The binder covers a broad surface of a VOC domain-containing protein from a Candidatus Bathyarchaeota archaeon. This surface is built largely from strands, with hydrophobic side chains alongside an acidic patch and loops at the margins.

Target sequence: MTEESYFCHMIIPSKDYEKSKIFYKNVFNWKVQEQPGTSHIDILPQSGKGISAELDADEAVVVPSIYTTDIDAKLKLIEEFGGKILQGRTIIGNETQLGSFALFEDSNGNKMCLYSEEKMNENEN

Starting binder, a 67-residue minibinder: MDRIKKFTIGGDPHEYTLRIREDGTVILYEDGEKISERRKLSENQDPSRLVMEAIISLVIRLWRKAQ

In silico complex, binder last:
Amino acid sequence: MTEESYFCHMIIPSKDYEKSKIFYKNVFNWKVQEQPGTSHIDILPQSGKGISAELDADEAVVVPSIYTTDIDAKLKLIEEFGGKILQGRTIIGNETQLGSFALFEDSNGNKMCLYSEEKMNENEN
Amino acid sequence: MDRIKKFTIGGDPHEYTLRIREDGTVILYEDGEKISERRKLSENQDPSRLVMEAIISLVIRLWRKAQ
């Protein structure tokens, strides 16, 4: 089964979490979910529309993630059309598959993540 | 009842636990220590999206650490 690929998540650099929380809450009235004792803060529209983002102090650039099927096929196309594979398809959870991912740069050098859900293996064969 | 999935990722020494609570909240632990928690924004939101977000966040962070 082939589904259209789509943006599903992104990481946004944030060196000042307090400033960022104030920004997104007041400018867009978005929900800001923070976790005591962690370095991760999620910003989400109240409606749930669109995609969520994660504020990250350690990331230097925005990192978008694309949901897709058949990561191996996409990686071949990525290289064919000028991209670069940073990490090939990696399965998450050997005993209980939680999907797989890959890291790549698009044709302009933008760092990105590919993700595919565990359910693909459920329908294989 | 909460769903619990324990897993590892190749090349990483930590043990992860994904806990999906009855209200749809998704919690991720690294060696027993909570590292993220995501709640549904609306009752119609599919909990599987929160799982996806938690996993994507984790793997990107792990890749960065390995560089």

The binder's helix lies across the strands, from target His9 to Phe101 and Leu103, and its Arg38 and Arg64 meet the acidic patch. None of these binders has been made or assayed; all structures and binding effects are computed. Each mutant derives from the parent sequence, the best binder so far.

## Mutant 1

Together, F7Y, R38Q and E53L probably impair binding severely. In the parent, Phe7 rests against target Ile92 and Leu98, Arg38 forms salt bridges with target Asp42 and Glu54, and Glu53 hydrogen-bonds to target Ser52. The mutant cannot be placed reliably, so lost polar pairing is only a possible cause.

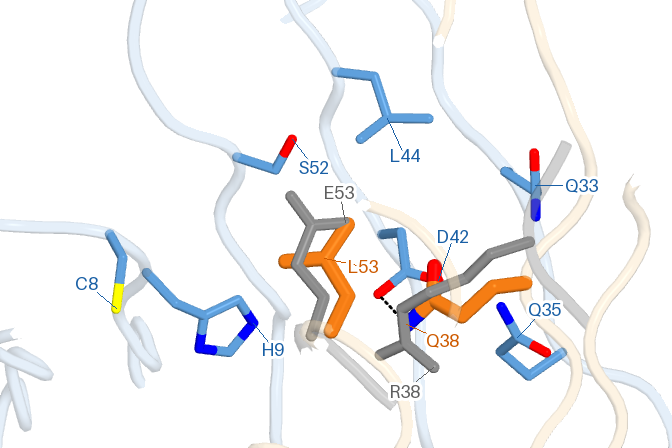
R38Q and E53L near target His9, Asp42 and Ser52, with old side chains gray, new ones orange and target residues blue. Dashes in these pictures mark polar contacts in a single prediction; only those that persist from model to model count as bonds in the text.

## Mutant 2

Summary for I9A, M52G and I60F: a predicted setback. Ala9 loses target Ile92, and Gly52 gives up methionine's packing against target Cys8 and Tyr115. Phe60 adds contacts with target Val63 and Leu103, but these apparently cannot offset the two truncations.

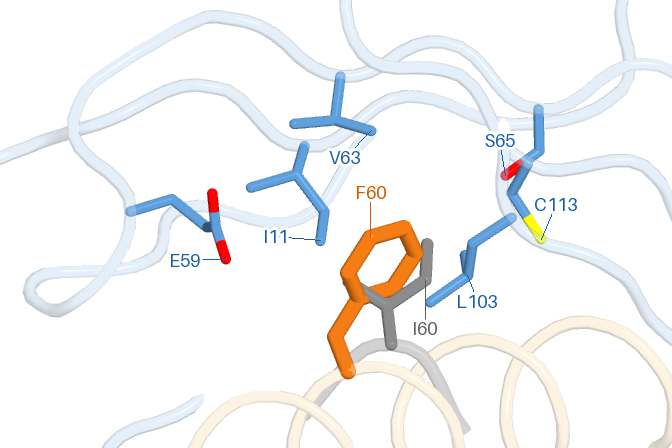
I60F with target Ile11, Val63, Leu103 and Cys113.

## Mutant 3

Predicted affinity for the target after K40P and I55L: improved. Leu55 keeps isoleucine's contact with target Ile92 and also reaches Leu98, plausibly filling this hydrophobic patch better. Position 40 makes no lasting contact as either residue, although proline may stiffen its loop. Both mutations enter the parent sequence.

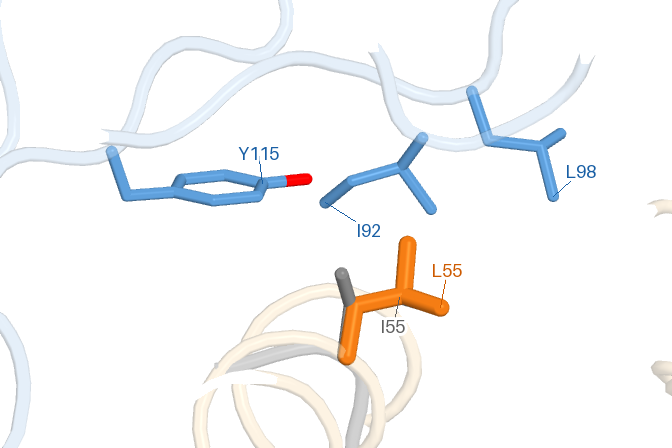
I55L with target Ile92, Leu98 and Tyr115.

## Mutant 4

The combination of L41W, M52F and R64K probably weakens binding greatly. Aromatic rings replace Leu41, beside target Lys31 and Leu44, and Met52, beside target Cys8 and Tyr115. Lysine keeps the charge with which Arg64 binds target Asp56 and Glu59, but has less hydrogen-bonding capacity. No dependable binding mode emerges to separate these effects.

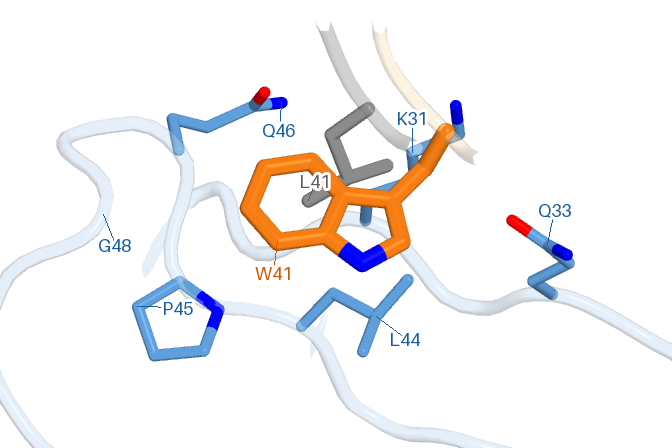
L41W with target Lys31, Leu44 and Pro45.

## Mutant 5

Summary for I35T, S57D and R64Y: a large predicted setback. Ser57 hydrogen-bonds to target Glu54, whereas Asp57 puts a like charge beside it. Tyr64 hydrogen-bonds to target Glu59 and Lys111 but forfeits arginine's salt bridges. Both changes suggest a poorer electrostatic match to the acidic patch. Position 35 remains peripheral.

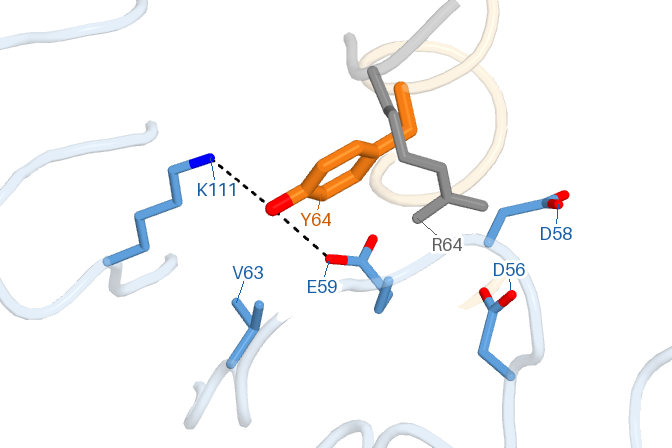
R64Y with target Asp56, Asp58, Glu59 and Lys111.

## Mutant 6

Expected affinity after R38Y and R39T: reduced. Tyr38 lies against target Gln35 and Asp42 but cannot replace the salt bridges to target Asp42 and Glu54. Thr39 retains the backbone hydrogen bond to target Gln33 and adds a side-chain one, making the lost charge at position 38 the likelier cause.

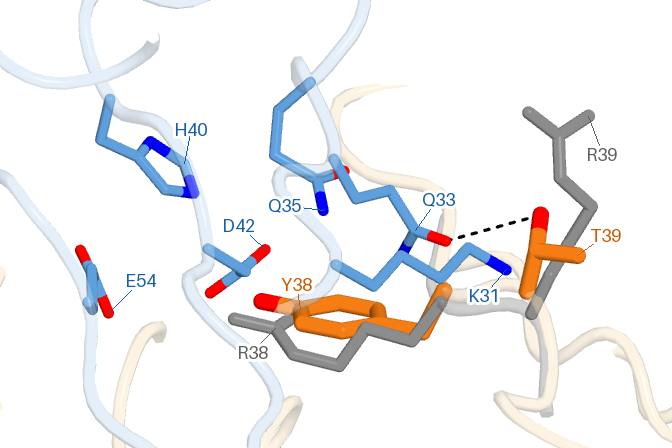
R38Y and R39T with target Gln33, Gln35, Asp42 and Glu54.

## Mutant 7

L41I, M52L and V59Q probably impair binding substantially. Ile41 trades target Lys31 for Gly48, while Leu52 keeps methionine's partners. Gln59 puts a longer, polar side chain against target Ile92 and Phe101. This may displace binder residues 7 to 9, which lose their packing against target Ile92 and their backbone hydrogen bond to target Gly93.

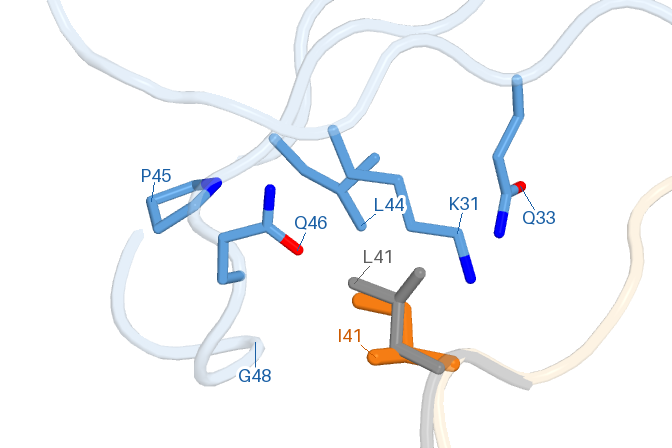
L41I with target Lys31, Leu44 and Gly48.

## Mutant 8

Summary for I35V and I56F: a major setback in the prediction. Ile35 only grazes the target, whereas Ile56 sits among target His9, Ser65 and Tyr115. A phenyl ring may be too large for that site, though the modelled complex is too uncertain to show it.

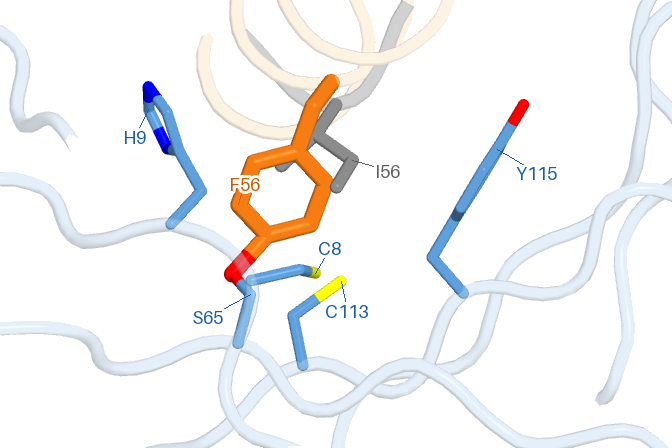
I56F with target His9, Ser65 and Tyr115.

## Mutant 9

Computed affinity after I9V and R49E: essentially unchanged. Val9 loosens the contact with target Ile92, and Glu49 loses arginine's hydrogen bonds to the backbone of target Gly48 and Gly50. These contacts appear dispensable, and the parent sequence is retained.

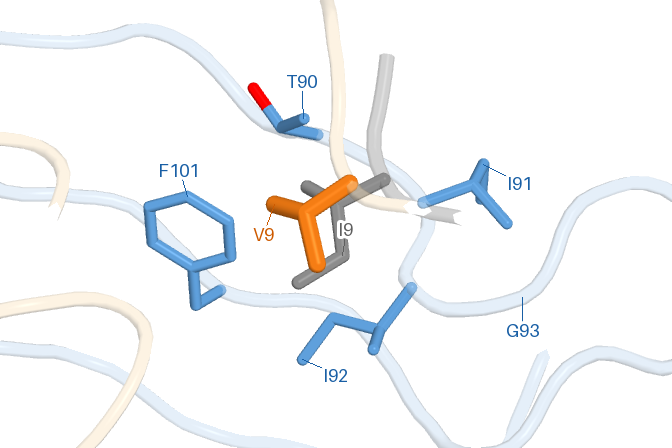
I9V with target Ile92 and Phe101.

## Mutant 10

V59S, I60V and W63Y probably improve binding. All three shrink side chains on the helix. Ser59 keeps target Phe101 but releases Ile92, Val60 keeps target Ile11 and Cys113, and Tyr63 keeps target Leu86, Gln87 and Leu103 but releases Lys111. The contacts alone do not explain the gain, though a slimmer helix may seat more easily. This mutant becomes the parent sequence.

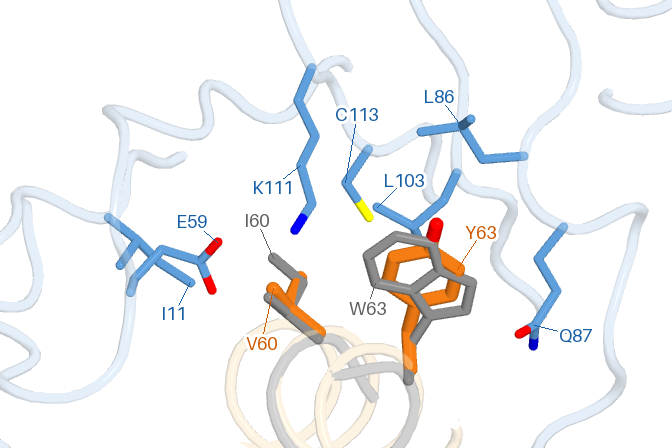
W63Y and I60V with target Ile11, Leu86, Gln87, Leu103 and Cys113.

## Mutant 11

Summary for I9V, G10Q and M52R: a predicted improvement. Arg52 leaves target Cys8 but lies along Tyr67 and Tyr115, hydrogen-bonds to Tyr6 and forms a salt bridge with Glu117, using both its aliphatic stem and its charged tip. Gln10 preserves glycine's backbone pairing with target Ile91, adds a side-chain hydrogen bond to that backbone and contacts target Thr90. Val9 again makes only light contact, so the other two probably supply the gain. All three are carried forward.

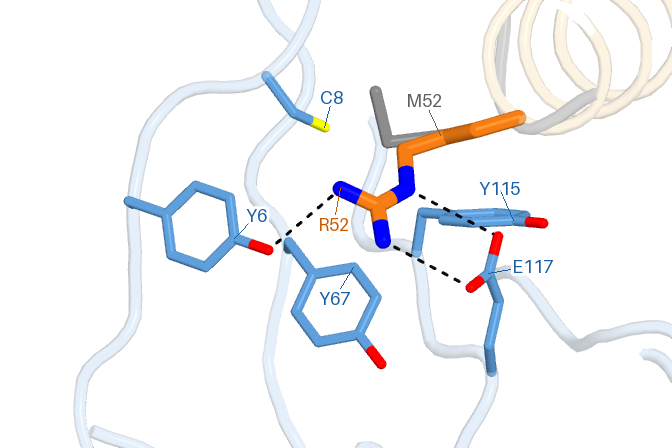
M52R with target Tyr6, Tyr67, Tyr115 and Glu117.

## Mutant 12

Predicted affinity after K5L and S59F: sharply reduced. Leu5 largely loses lysine's contact with target Leu98. Phe59 extends beyond target Phe101 to neighbours including Gln87, Thr90 and Leu103, but binder Leu55 loses target Tyr115 and binder Val60 loses target Val63. The ring may wedge the helix away from the surface.

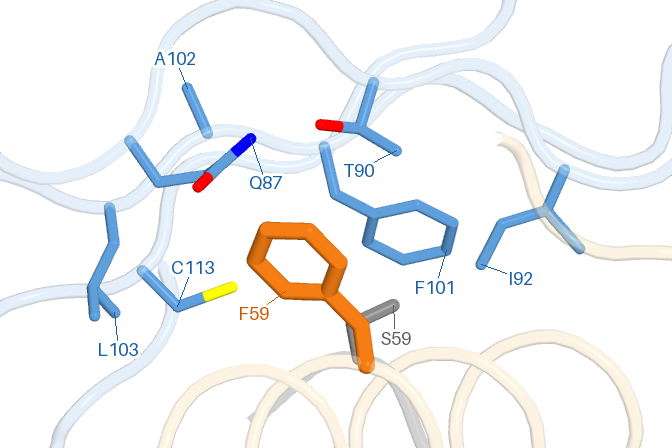
S59F with target Gln87, Thr90, Phe101 and Leu103.

## Mutant 13

I35N and E53K probably make no appreciable difference to binding. Position 35 stays marginal. Lys53 preserves glutamate's contact with target His9 and hydrogen bond to target Ser52, and adds a salt bridge to target Asp42 without evident benefit. The parent sequence stands.

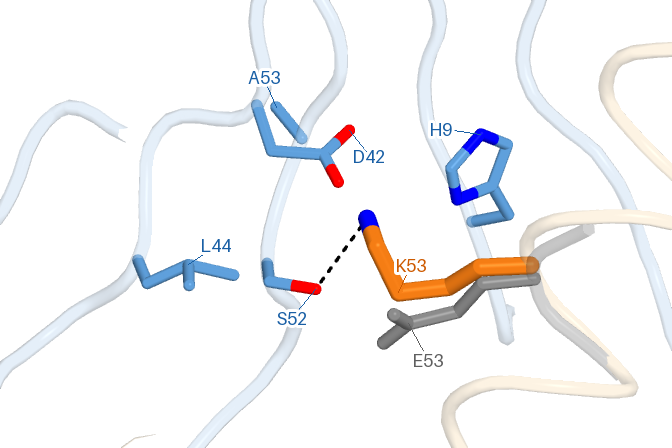
E53K with target His9, Asp42 and Ser52.

## Mutant 14

Summary for L41E, R49L and Y63Q: a large computed setback. Glu41 loosens leucine's packing against target Pro45 and Gln46, and Leu49 loses the hydrogen bond to target Gly48. Gln63 keeps target Leu103 and hydrogen-bonds to Lys111, but leaves Leu86 and Gln87. Because mutant 9 tolerates losing Arg49, the lost packing is the more plausible cause.

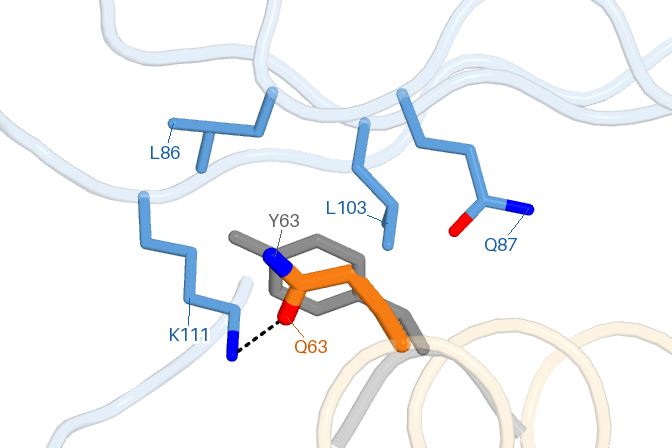
Y63Q with target Leu86, Gln87, Leu103 and Lys111.

## Mutant 15

Modelled affinity after Q10P, E37Y and Y63V: greatly reduced. Proline has no backbone NH to donate, and Pro10 loses the hydrogen bonds to target Ile91, touching Asn94 instead. Val63 of the binder no longer reaches target Leu86, and position 37 shifts from target Pro36 to Gln35. Lost backbone pairing and the missing ring may both contribute.

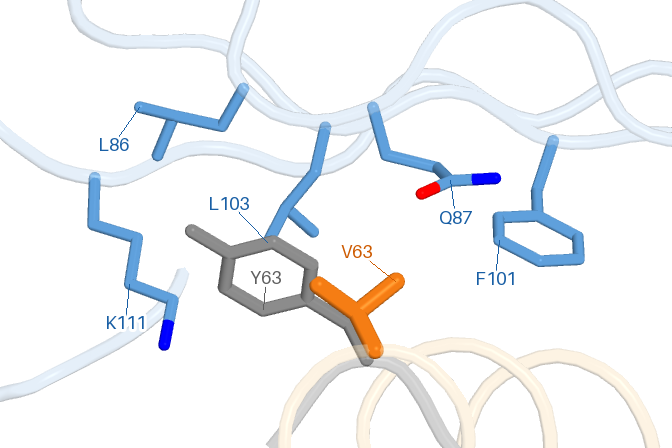
Y63V with target Leu86, Gln87 and Leu103.

## Mutant 16

F7A, L41V and S57E probably impair binding severely. Ala7 keeps target Ile92 but loses Gly93 and Leu98, and nearby binder Gln10 detaches from target Thr90 and Ile91. Val41 trades target Pro45 for Lys31 and Leu44. Glu57 hydrogen-bonds to target His40 but, like Asp57 earlier, places a negative charge beside target Glu54, which is probably repulsive.

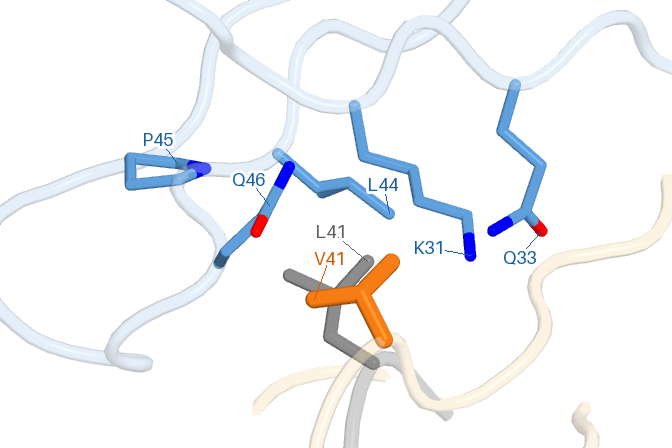
L41V with target Lys31, Leu44, Pro45 and Gln46.

## Final design

The best binder is mutant 11, which carries I9V, G10Q, K40P, M52R, I55L, V59S, I60V and W63Y. It is predicted to bind far better than the starting binder, with a confidently modelled interface.

Final sequence: MDRIKKFTVQGDPHEYTLRIREDGTVILYEDGEKISERRPLSENQDPSRLVREALISLSVRLYRKAQ

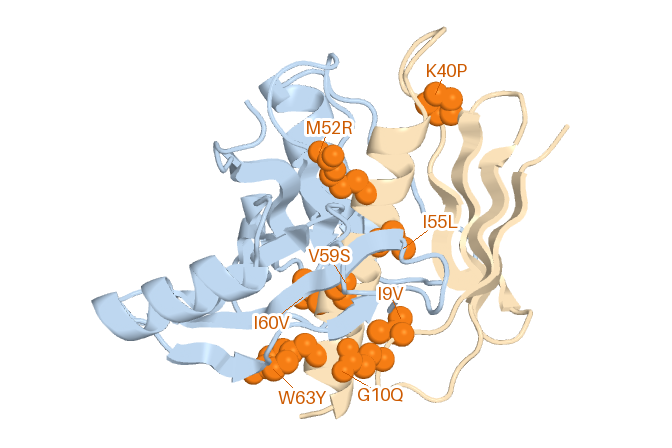
The whole final complex, with the target pale blue, the binder pale orange and side chains that differ from the start as orange spheres.

## What the target wants

Since mutations always come in groups, preferences at single positions are inferences. Along the helix, the predictions favor moderate aliphatic side chains: Leu55 against target Ile92 and Leu98, Ile56 against target His9 and Tyr115, and Val60 against target Ile11 and Cys113. They also favor a small residue at 59 and an aromatic one at 63, covering target Leu86 and Leu103.

Around this core, the predictions favor arginines at 38, 52 and 64, facing target Glu54, Glu117 and the Asp56/Glu59 pair respectively, with uncharged Ser57 beside target Glu54. At the margins, they favor Phe7 over target Ile92 and Leu98, Gln10 bonded to the backbone of target Ile91, and Leu41 against the target loop at Pro45. Positions 35 and 49 appear more permissive, and 53 accepts either charge.

The changes to avoid are those that accompany predicted losses: phenylalanine at 52, 56, 59 or 60, an acid at 57, proline at 10, and removal of the ring at 7 or 63 or the charge at 38 or 64.